# Mutating a minibinder against a MerR family regulator

The target is a MerR family transcriptional regulator from Actinomycetes.

Target sequence: MTTLTPAATADRTGVSLDTLRYYEREGLIGPIRRTAGGRRQYTEDDVFWIGLVTCFREAGLGIADLRGFVAMLRAEHSVQDRVAFLRERRTVLEERVEALRRAIKVLDEKIDYYGGA

Starting binder: SEELEKIEEKEKRLQLKALEWYIRQLEKLDEEGSDDQEKLKQYEEELKQMFFMIFDLRMKNLKELKDKNKDKDKDKD

The two are predicted to dock like this:
């Protein structure tokens, strides 16, 4: 089984060491293996979970939603339950994008007002 | 650092595409009324492999960026 150091894991995933520790504390990844000296060893499976959790977190899932999602994927849940959760998360993201577009439109109107005649 | 941001945005786009593919496979199973746990595990494994490929691309692009910066730093010293 191939493992990575914390530094190599951070480089590979683009996630800071502090964030990796945060993910472990919050139960989003792990349990993380340790060497005899106590140093963290990340597996390929951990790297996948780090990537997936980060992808959803950047997509706007809060910590409580992330825990629920990780629990759902790790446990034996039906296809239907997984699909319902993922569709709901997608809908929330689409609503946030629309809100941001509305804010950008307001900013554009102010730029035109000050820059235009 | 601007090139680093471009690498990270490309990685995010590819990860989202992989996730969209995975969701589409789950939706197909749902439409069929299927609860095929073996296919679910297969799709999850395929998603993992896509993420590993995307991370490998990240490492390749970061190596190329570091090599570029070494050449620029030679001119500064």
């Amino acid at each position: 089984m191939t493992t990575l150091t914390p530094a190599a894991t951070a480089d590979r995933t683009g996630v800071s060491l502090d964030t990796l520790r945060y993910y472990e504390r919050e139960g989003l990844i792990g349990p993380i293996r340790r060497t005899a000296g106590g140093r963290r060893q990340y597996t390929e499976d951990d790297v996948f979970w780090i990537g997936l959790v980060t992808c959803f977190r950047e997509a706007g899932l809060g910590i409580a939603d992330l825990r629920g999602f990780v629990a759902m994927l790790r446990a034996e849940h039906s296809v239907q339950d997984r699909v319902a959760f993922l569709r709901e998360r997608r809908t929330v993201l689409e609503e946030r994008v629309e809100a941001l577009r509305r804010a950008i439109k307001v900013l554009d109107e102010k730029i035109d007002y000050y820059g235009g005649a | 650092s601007e090139e680093l941001e471009k690498i990270e945005e490309k990685e995010k786009r590819l990860q989202l595409k992989a996730l969209e593919w995975y969701i589409r496979q789950l939706e197909k199973l749902d439409e069929e009324g299927s609860d095929d746990q073996e296919k679910l595990k297969q799709y999850e494994e395929e998603l993992k492999q896509m993420f590993f490929m995307i991370f490998d691309l990240r490492m390749k692009n970061l190596k190329e960026l570091k090599d570029k910066n070494k050449d620029k730093d030679k001119d500064k010293d």

All structures and binding effects here are computed predictions, not experimental measurements.

## Step 1: F51L and F52L

With F51L and F52L in the binder's second helix, predicted affinity is lower than at the start. Position 51 keeps target F48 and L52 but loses G51, while position 52 trades target E44 and F48 for V47. Smaller side chains may cover this patch less fully, though neither mutation is isolated. The starting design remains the current lead.

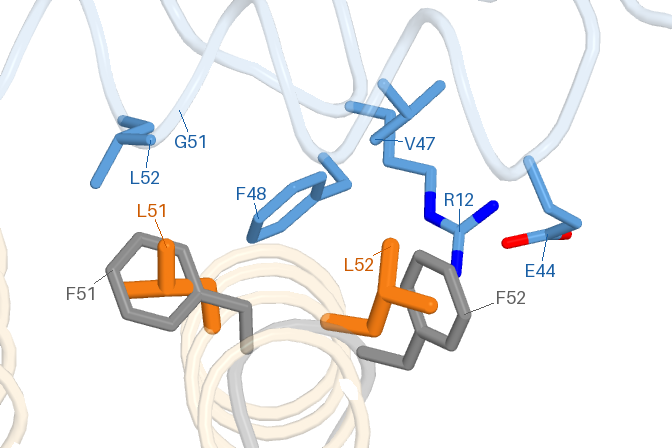
F51L and F52L by target R12, E44, V47, F48, G51 and L52, with old side chains gray, new ones orange and target residues blue. Each close-up shows one of several predicted models, with close polar atoms joined by dashes; only those that persist from model to model count as bonds in the text.

## Step 2: E27S and R58H

The E27S and R58H variant ranks far lower. In the current lead, E27 forms a salt bridge with target R87, and R58 hydrogen-bonds to the backbone of target D11 and rests against T13. The shorter replacements may not reach these partners, but the variant cannot be placed reliably.

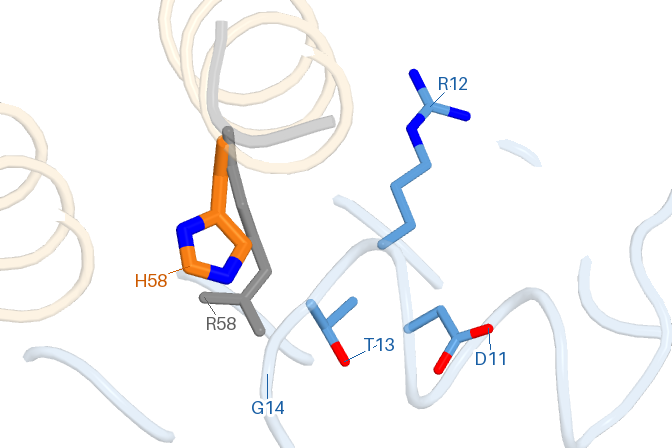
R58H overlaid on the earlier pose, near target D11, R12 and T13.

## Step 3: F55Y and R58L

Predicted affinity decreases sharply with F55Y and R58L. Binder F55 normally lies against target R12, T13, V47 and G51; the new contacts are uncertain. Leucine's side chain cannot replace the hydrogen bond from binder R58, which is one possible cause.

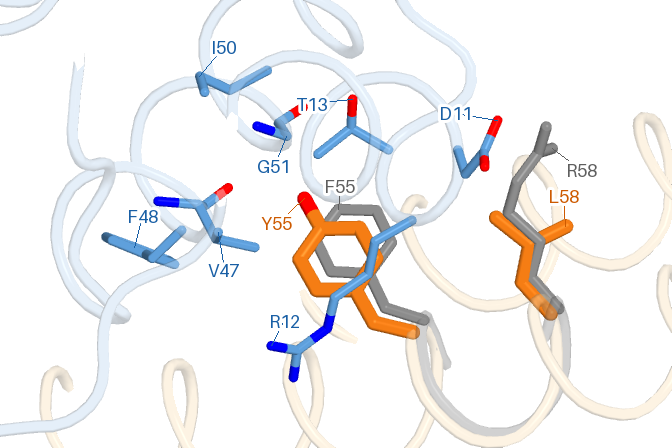
F55Y and R58L on the earlier pose, with target D11, R12, T13, V47 and G51.

## Step 4: K48M and F51Y

K48M and F51Y together rank much lower. Methionine removes the charge that pairs binder K48 with target D45, and tyrosine brings a hydroxyl toward the nonpolar patch of target F48, G51 and L52. Either could be costly, and no dependable structure emerges to distinguish them.

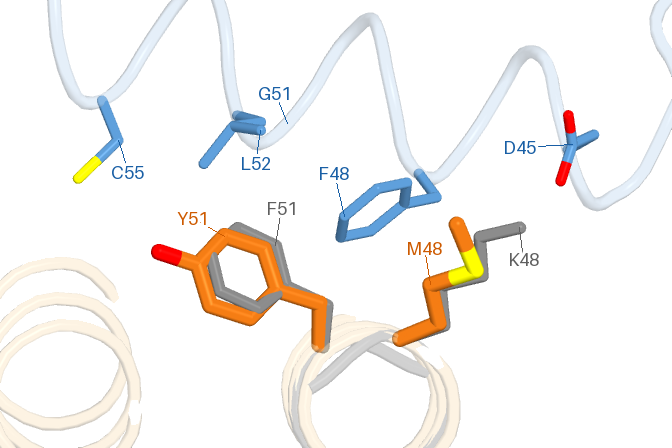
K48M and F51Y superimposed on the earlier pose, beside target D45, F48, G51 and L52.

## Step 5: E27V and Q37L

E27V with Q37L leaves predicted affinity about the same. V27 gives up the salt bridge to target R87 and only grazes E94, while L37 packs against target V79, which glutamine merely brushed.

The binder also shifts. Its L29, S34 and D35 lose contacts with target S78 through Q80, while its K6, K10 and R13 gain target Y114, I111 and L107. These changes plausibly cancel, and neither mutation is kept.

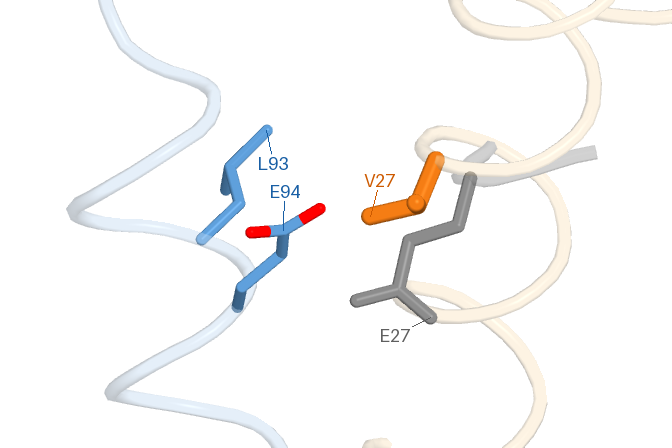
E27V near target L93 and E94, with the old binder overlaid on the new pose.

## Step 6: K48I and F51L

After K48I and F51L, predicted affinity is far lower, and the binding mode is unresolved. F51L also appears in the milder decline of step 1, so the loss of binder K48, with its salt bridge to target D45 and packing against F48, may account for the steeper fall.

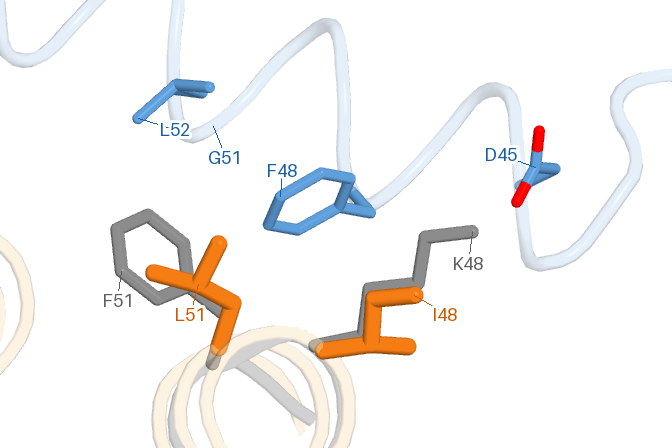
K48I and F51L on the earlier pose, next to target D45, F48, G51 and L52.

## Step 7: E27W and F55H

The design carrying E27W and F55H ranks far lower. Bulky tryptophan replaces the partner of target R87, and histidine offers a smaller, more polar ring to target V47 and G51. Both are plausible liabilities, but the model settles on no trustworthy arrangement.

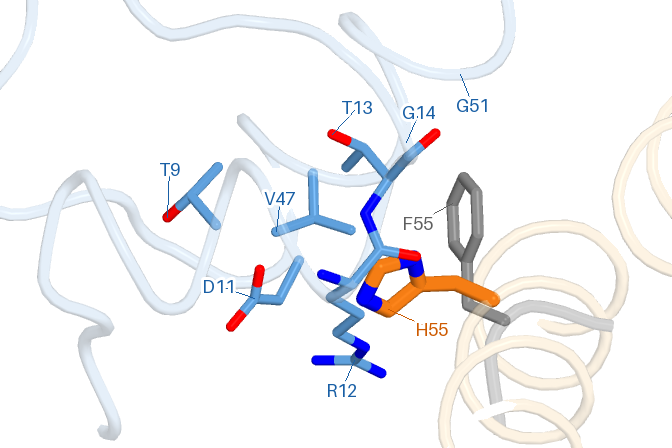
F55H overlaid on the earlier pose, among target R12, T13, V47 and G51.

## Step 8: Y22W and I23T

Y22W and I23T, in the first helix, leave the ranking essentially unchanged. Y22 only skims target L73 and R82, whereas the larger W22 packs against target F69 and L73. Position 23 stays in marginal contact with target L86. The added packing brings no net benefit in this pair, and the current lead stands.

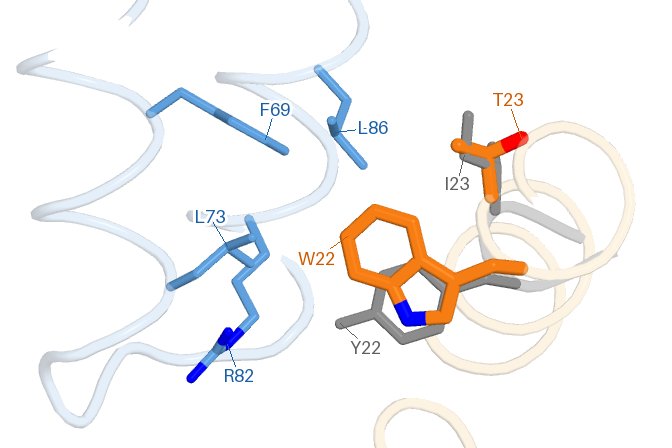
Y22W and I23T with target F69, L73, R82 and L86.

## Step 9: E11A and K48L

Predicted affinity decreases steeply with E11A and K48L, and no reliable complex is modelled. Binder E11 hardly reaches target T13, so suspicion falls on K48L. Like methionine and isoleucine, leucine could pack against target F48 but cannot form a salt bridge with D45.

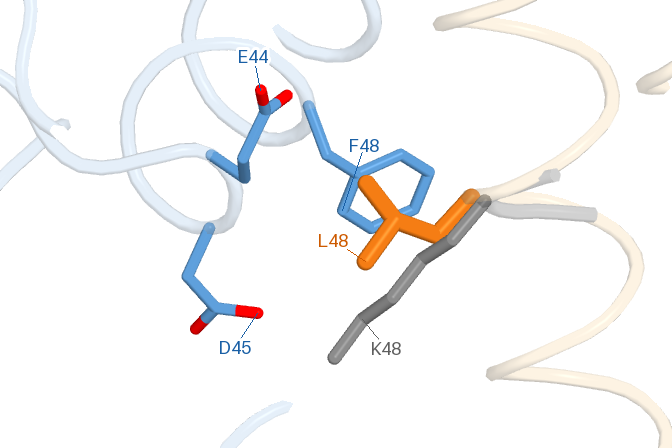
K48L on the earlier pose, near target E44, D45 and F48.

## Step 10: D35Y and F52L

The combination of D35Y and F52L ranks higher and becomes the current lead. In the binder's loop, D35 touched target S78 and hydrogen-bonded to the V79 backbone, while Y35 only brushes target V79 and Q80. Binder L52 keeps target E44 and exchanges F48 for V47.

These local changes do not explain the gain. It may arise along the first helix, where binder K6 now pairs with target D108, and binder R13 and L16 meet target L100 and R96. Binder S34 meanwhile loses its backbone hydrogen bond to target Q80.

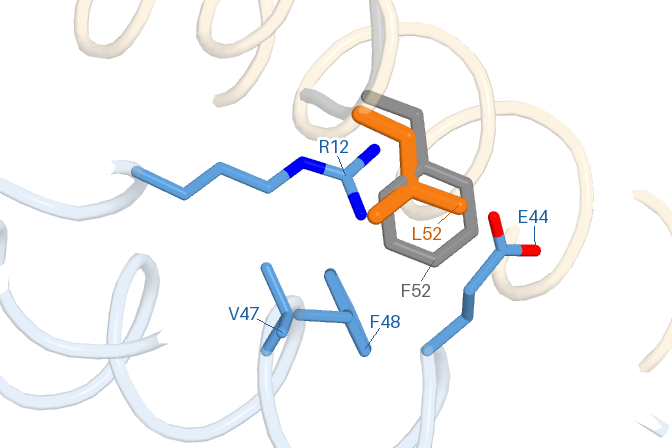
F52L by target E44, V47 and F48, with the old binder laid onto the new pose.

## Step 11: F55I and D56Y

With F55I and D56Y, predicted affinity is much lower than for the new lead. The pair removes both the aromatic ring lying against target R12 and the carboxylate that pairs with it. Either loss could loosen this end of the interface, although the new contacts cannot be assigned.

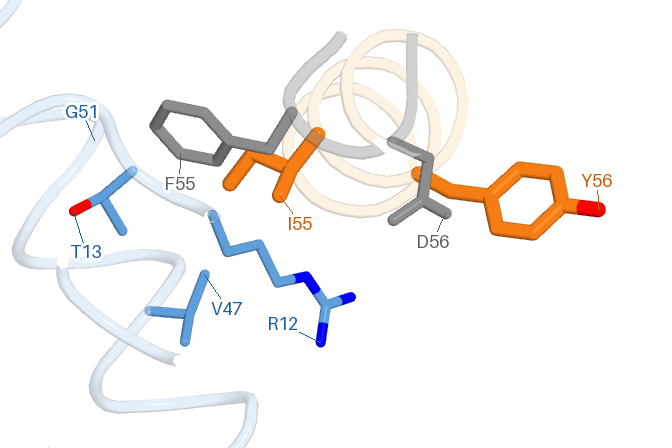
F55I and D56Y beside target R12, T13, V47 and G51.

## Step 12: Q15D and R24V

Q15D plus R24V ranks far lower, with no well-defined placement. Binder Q15 and R24 make only glancing contact with target C55 and R90, respectively, so the contacts do not explain the drop.

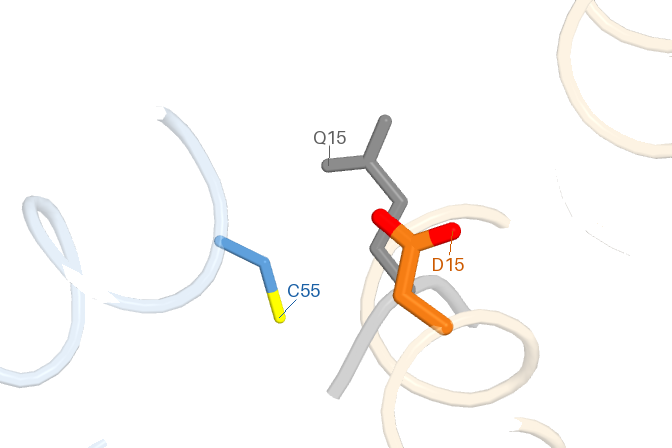
Q15D next to target C55.

## Step 13: E20A and F55Y

Predicted affinity holds roughly steady with E20A and F55Y. Alanine removes a negative charge near target E94 and makes no lasting contact. Y55 preserves phenylalanine's packing against target R12, T13, V47 and G51. Tyrosine thus seems tolerated, pointing to R58L as the likelier problem in step 3. Neither mutation is carried forward.

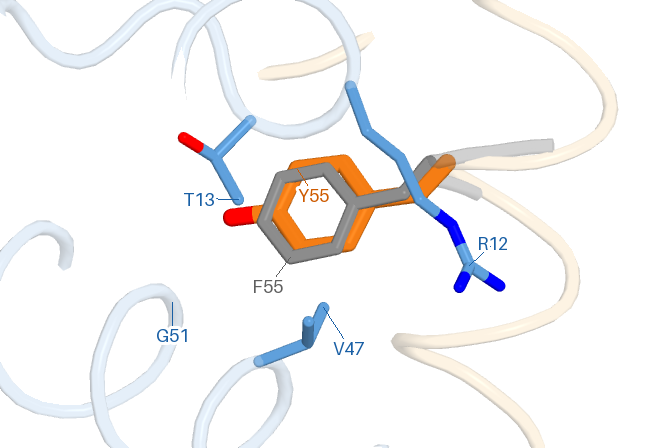
F55Y among target R12, T13, V47 and G51.

## Step 14: L16Y and E44D

On introducing L16Y and E44D, predicted affinity increases. Y16 retains leucine's contacts with target C55, R96, V97 and L100, adds L93, and hydrogen-bonds to the C55 backbone. Binder E44 only grazed target R82, but the shorter D44 forms a salt bridge with it.

Binder E3, K10 and K17 also gain packing against target I111, I104 and V97. Either mutation may help seat the helices, and both enter the current lead.

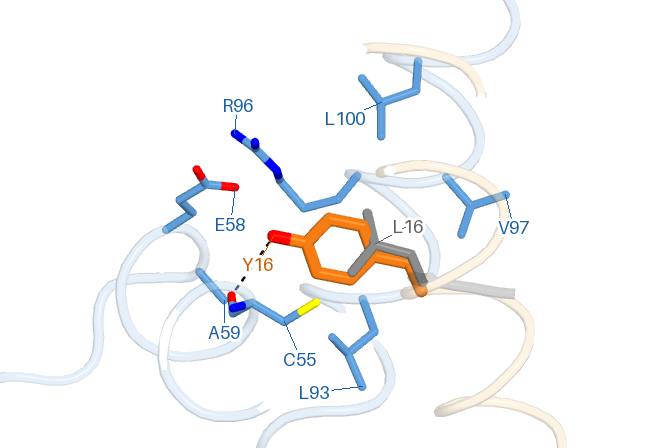
L16Y with target C55, L93, R96, V97 and L100.

## Step 15: Q15S and F55I

The Q15S and F55I variant ranks much lower. S15 packs against target C55, which glutamine scarcely met, but I55 keeps only target R12 and V47, losing T13 and G51. Binder E2 and E3 also lose target L107, K110 and I111. As in step 11, branched isoleucine may be a poor substitute for a flat ring.

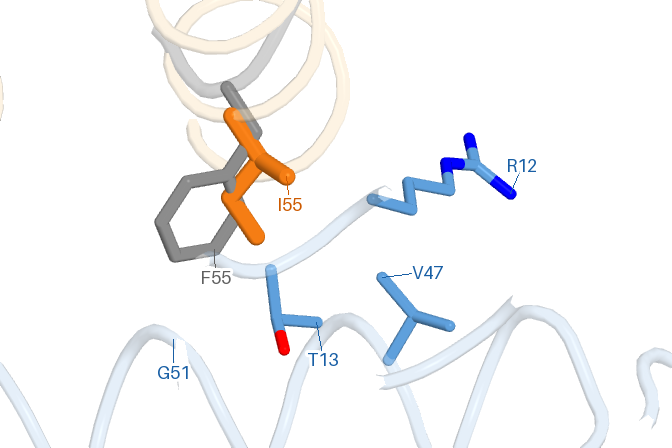
F55I near target R12, T13, V47 and G51.

## Step 16: Y22V and Q37P

Y22V and Q37P give far lower predicted affinity. In the current lead, Y22 packs against target L73 and L86 and hydrogen-bonds to R82, while Q37 only skirts target E76 and H77. Valine lacks tyrosine's reach and hydroxyl, and proline may disturb the second helix. Without a credible structure, both explanations remain tentative.

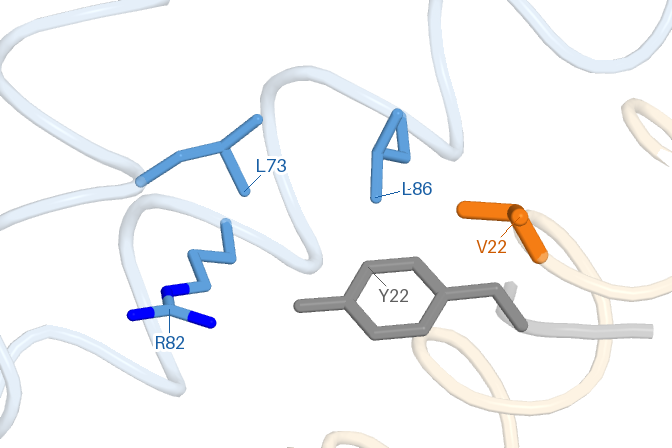
Y22V on the earlier pose, by target L73, R82 and L86.

## The final design

The best design comes from step 14, carries L16Y, D35Y, E44D and F52L, and ranks far higher than the start. Its interface is confidently predicted, with binder Y35 now packing against target V79 and Q80 and hydrogen-bonding to Q80.

Final binder: SEELEKIEEKEKRLQYKALEWYIRQLEKLDEEGSYDQEKLKQYDEELKQMFLMIFDLRMKNLKELKDKNKDKDKDKD

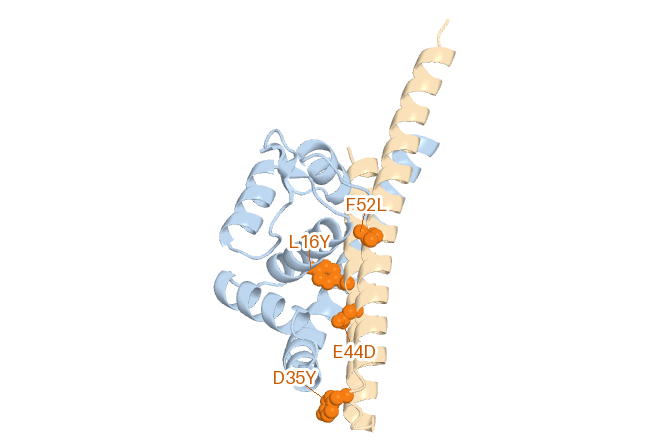
The final complex, with the target pale blue, the binder pale orange and side chains that differ from the start as orange spheres.

## What this target wants

On the binder's second helix, the predictions favor aromatic packing flanked by polar anchors. F51 covers target F48, G51 and L52, and phenylalanine or tyrosine at 55 spans target R12, T13, V47 and G51. Around them, binder D44, K48 and D56 pair with target R82, D45 and R12, while binder R58 donates hydrogen bonds to the target backbone.

On the first helix, they favor extended contact along target L93 through I111, tyrosine at 16 to combine packing with a hydrogen bond, and an aromatic residue at 22. Tyrosine at loop position 35 is favored together with leucine at 52.

The predictions argue against hydrophobic replacements for binder K48, leucine or tyrosine at 51, isoleucine or histidine at 55, and shorter residues at 58. Because every mutation comes with a partner, these single-position preferences remain inferences.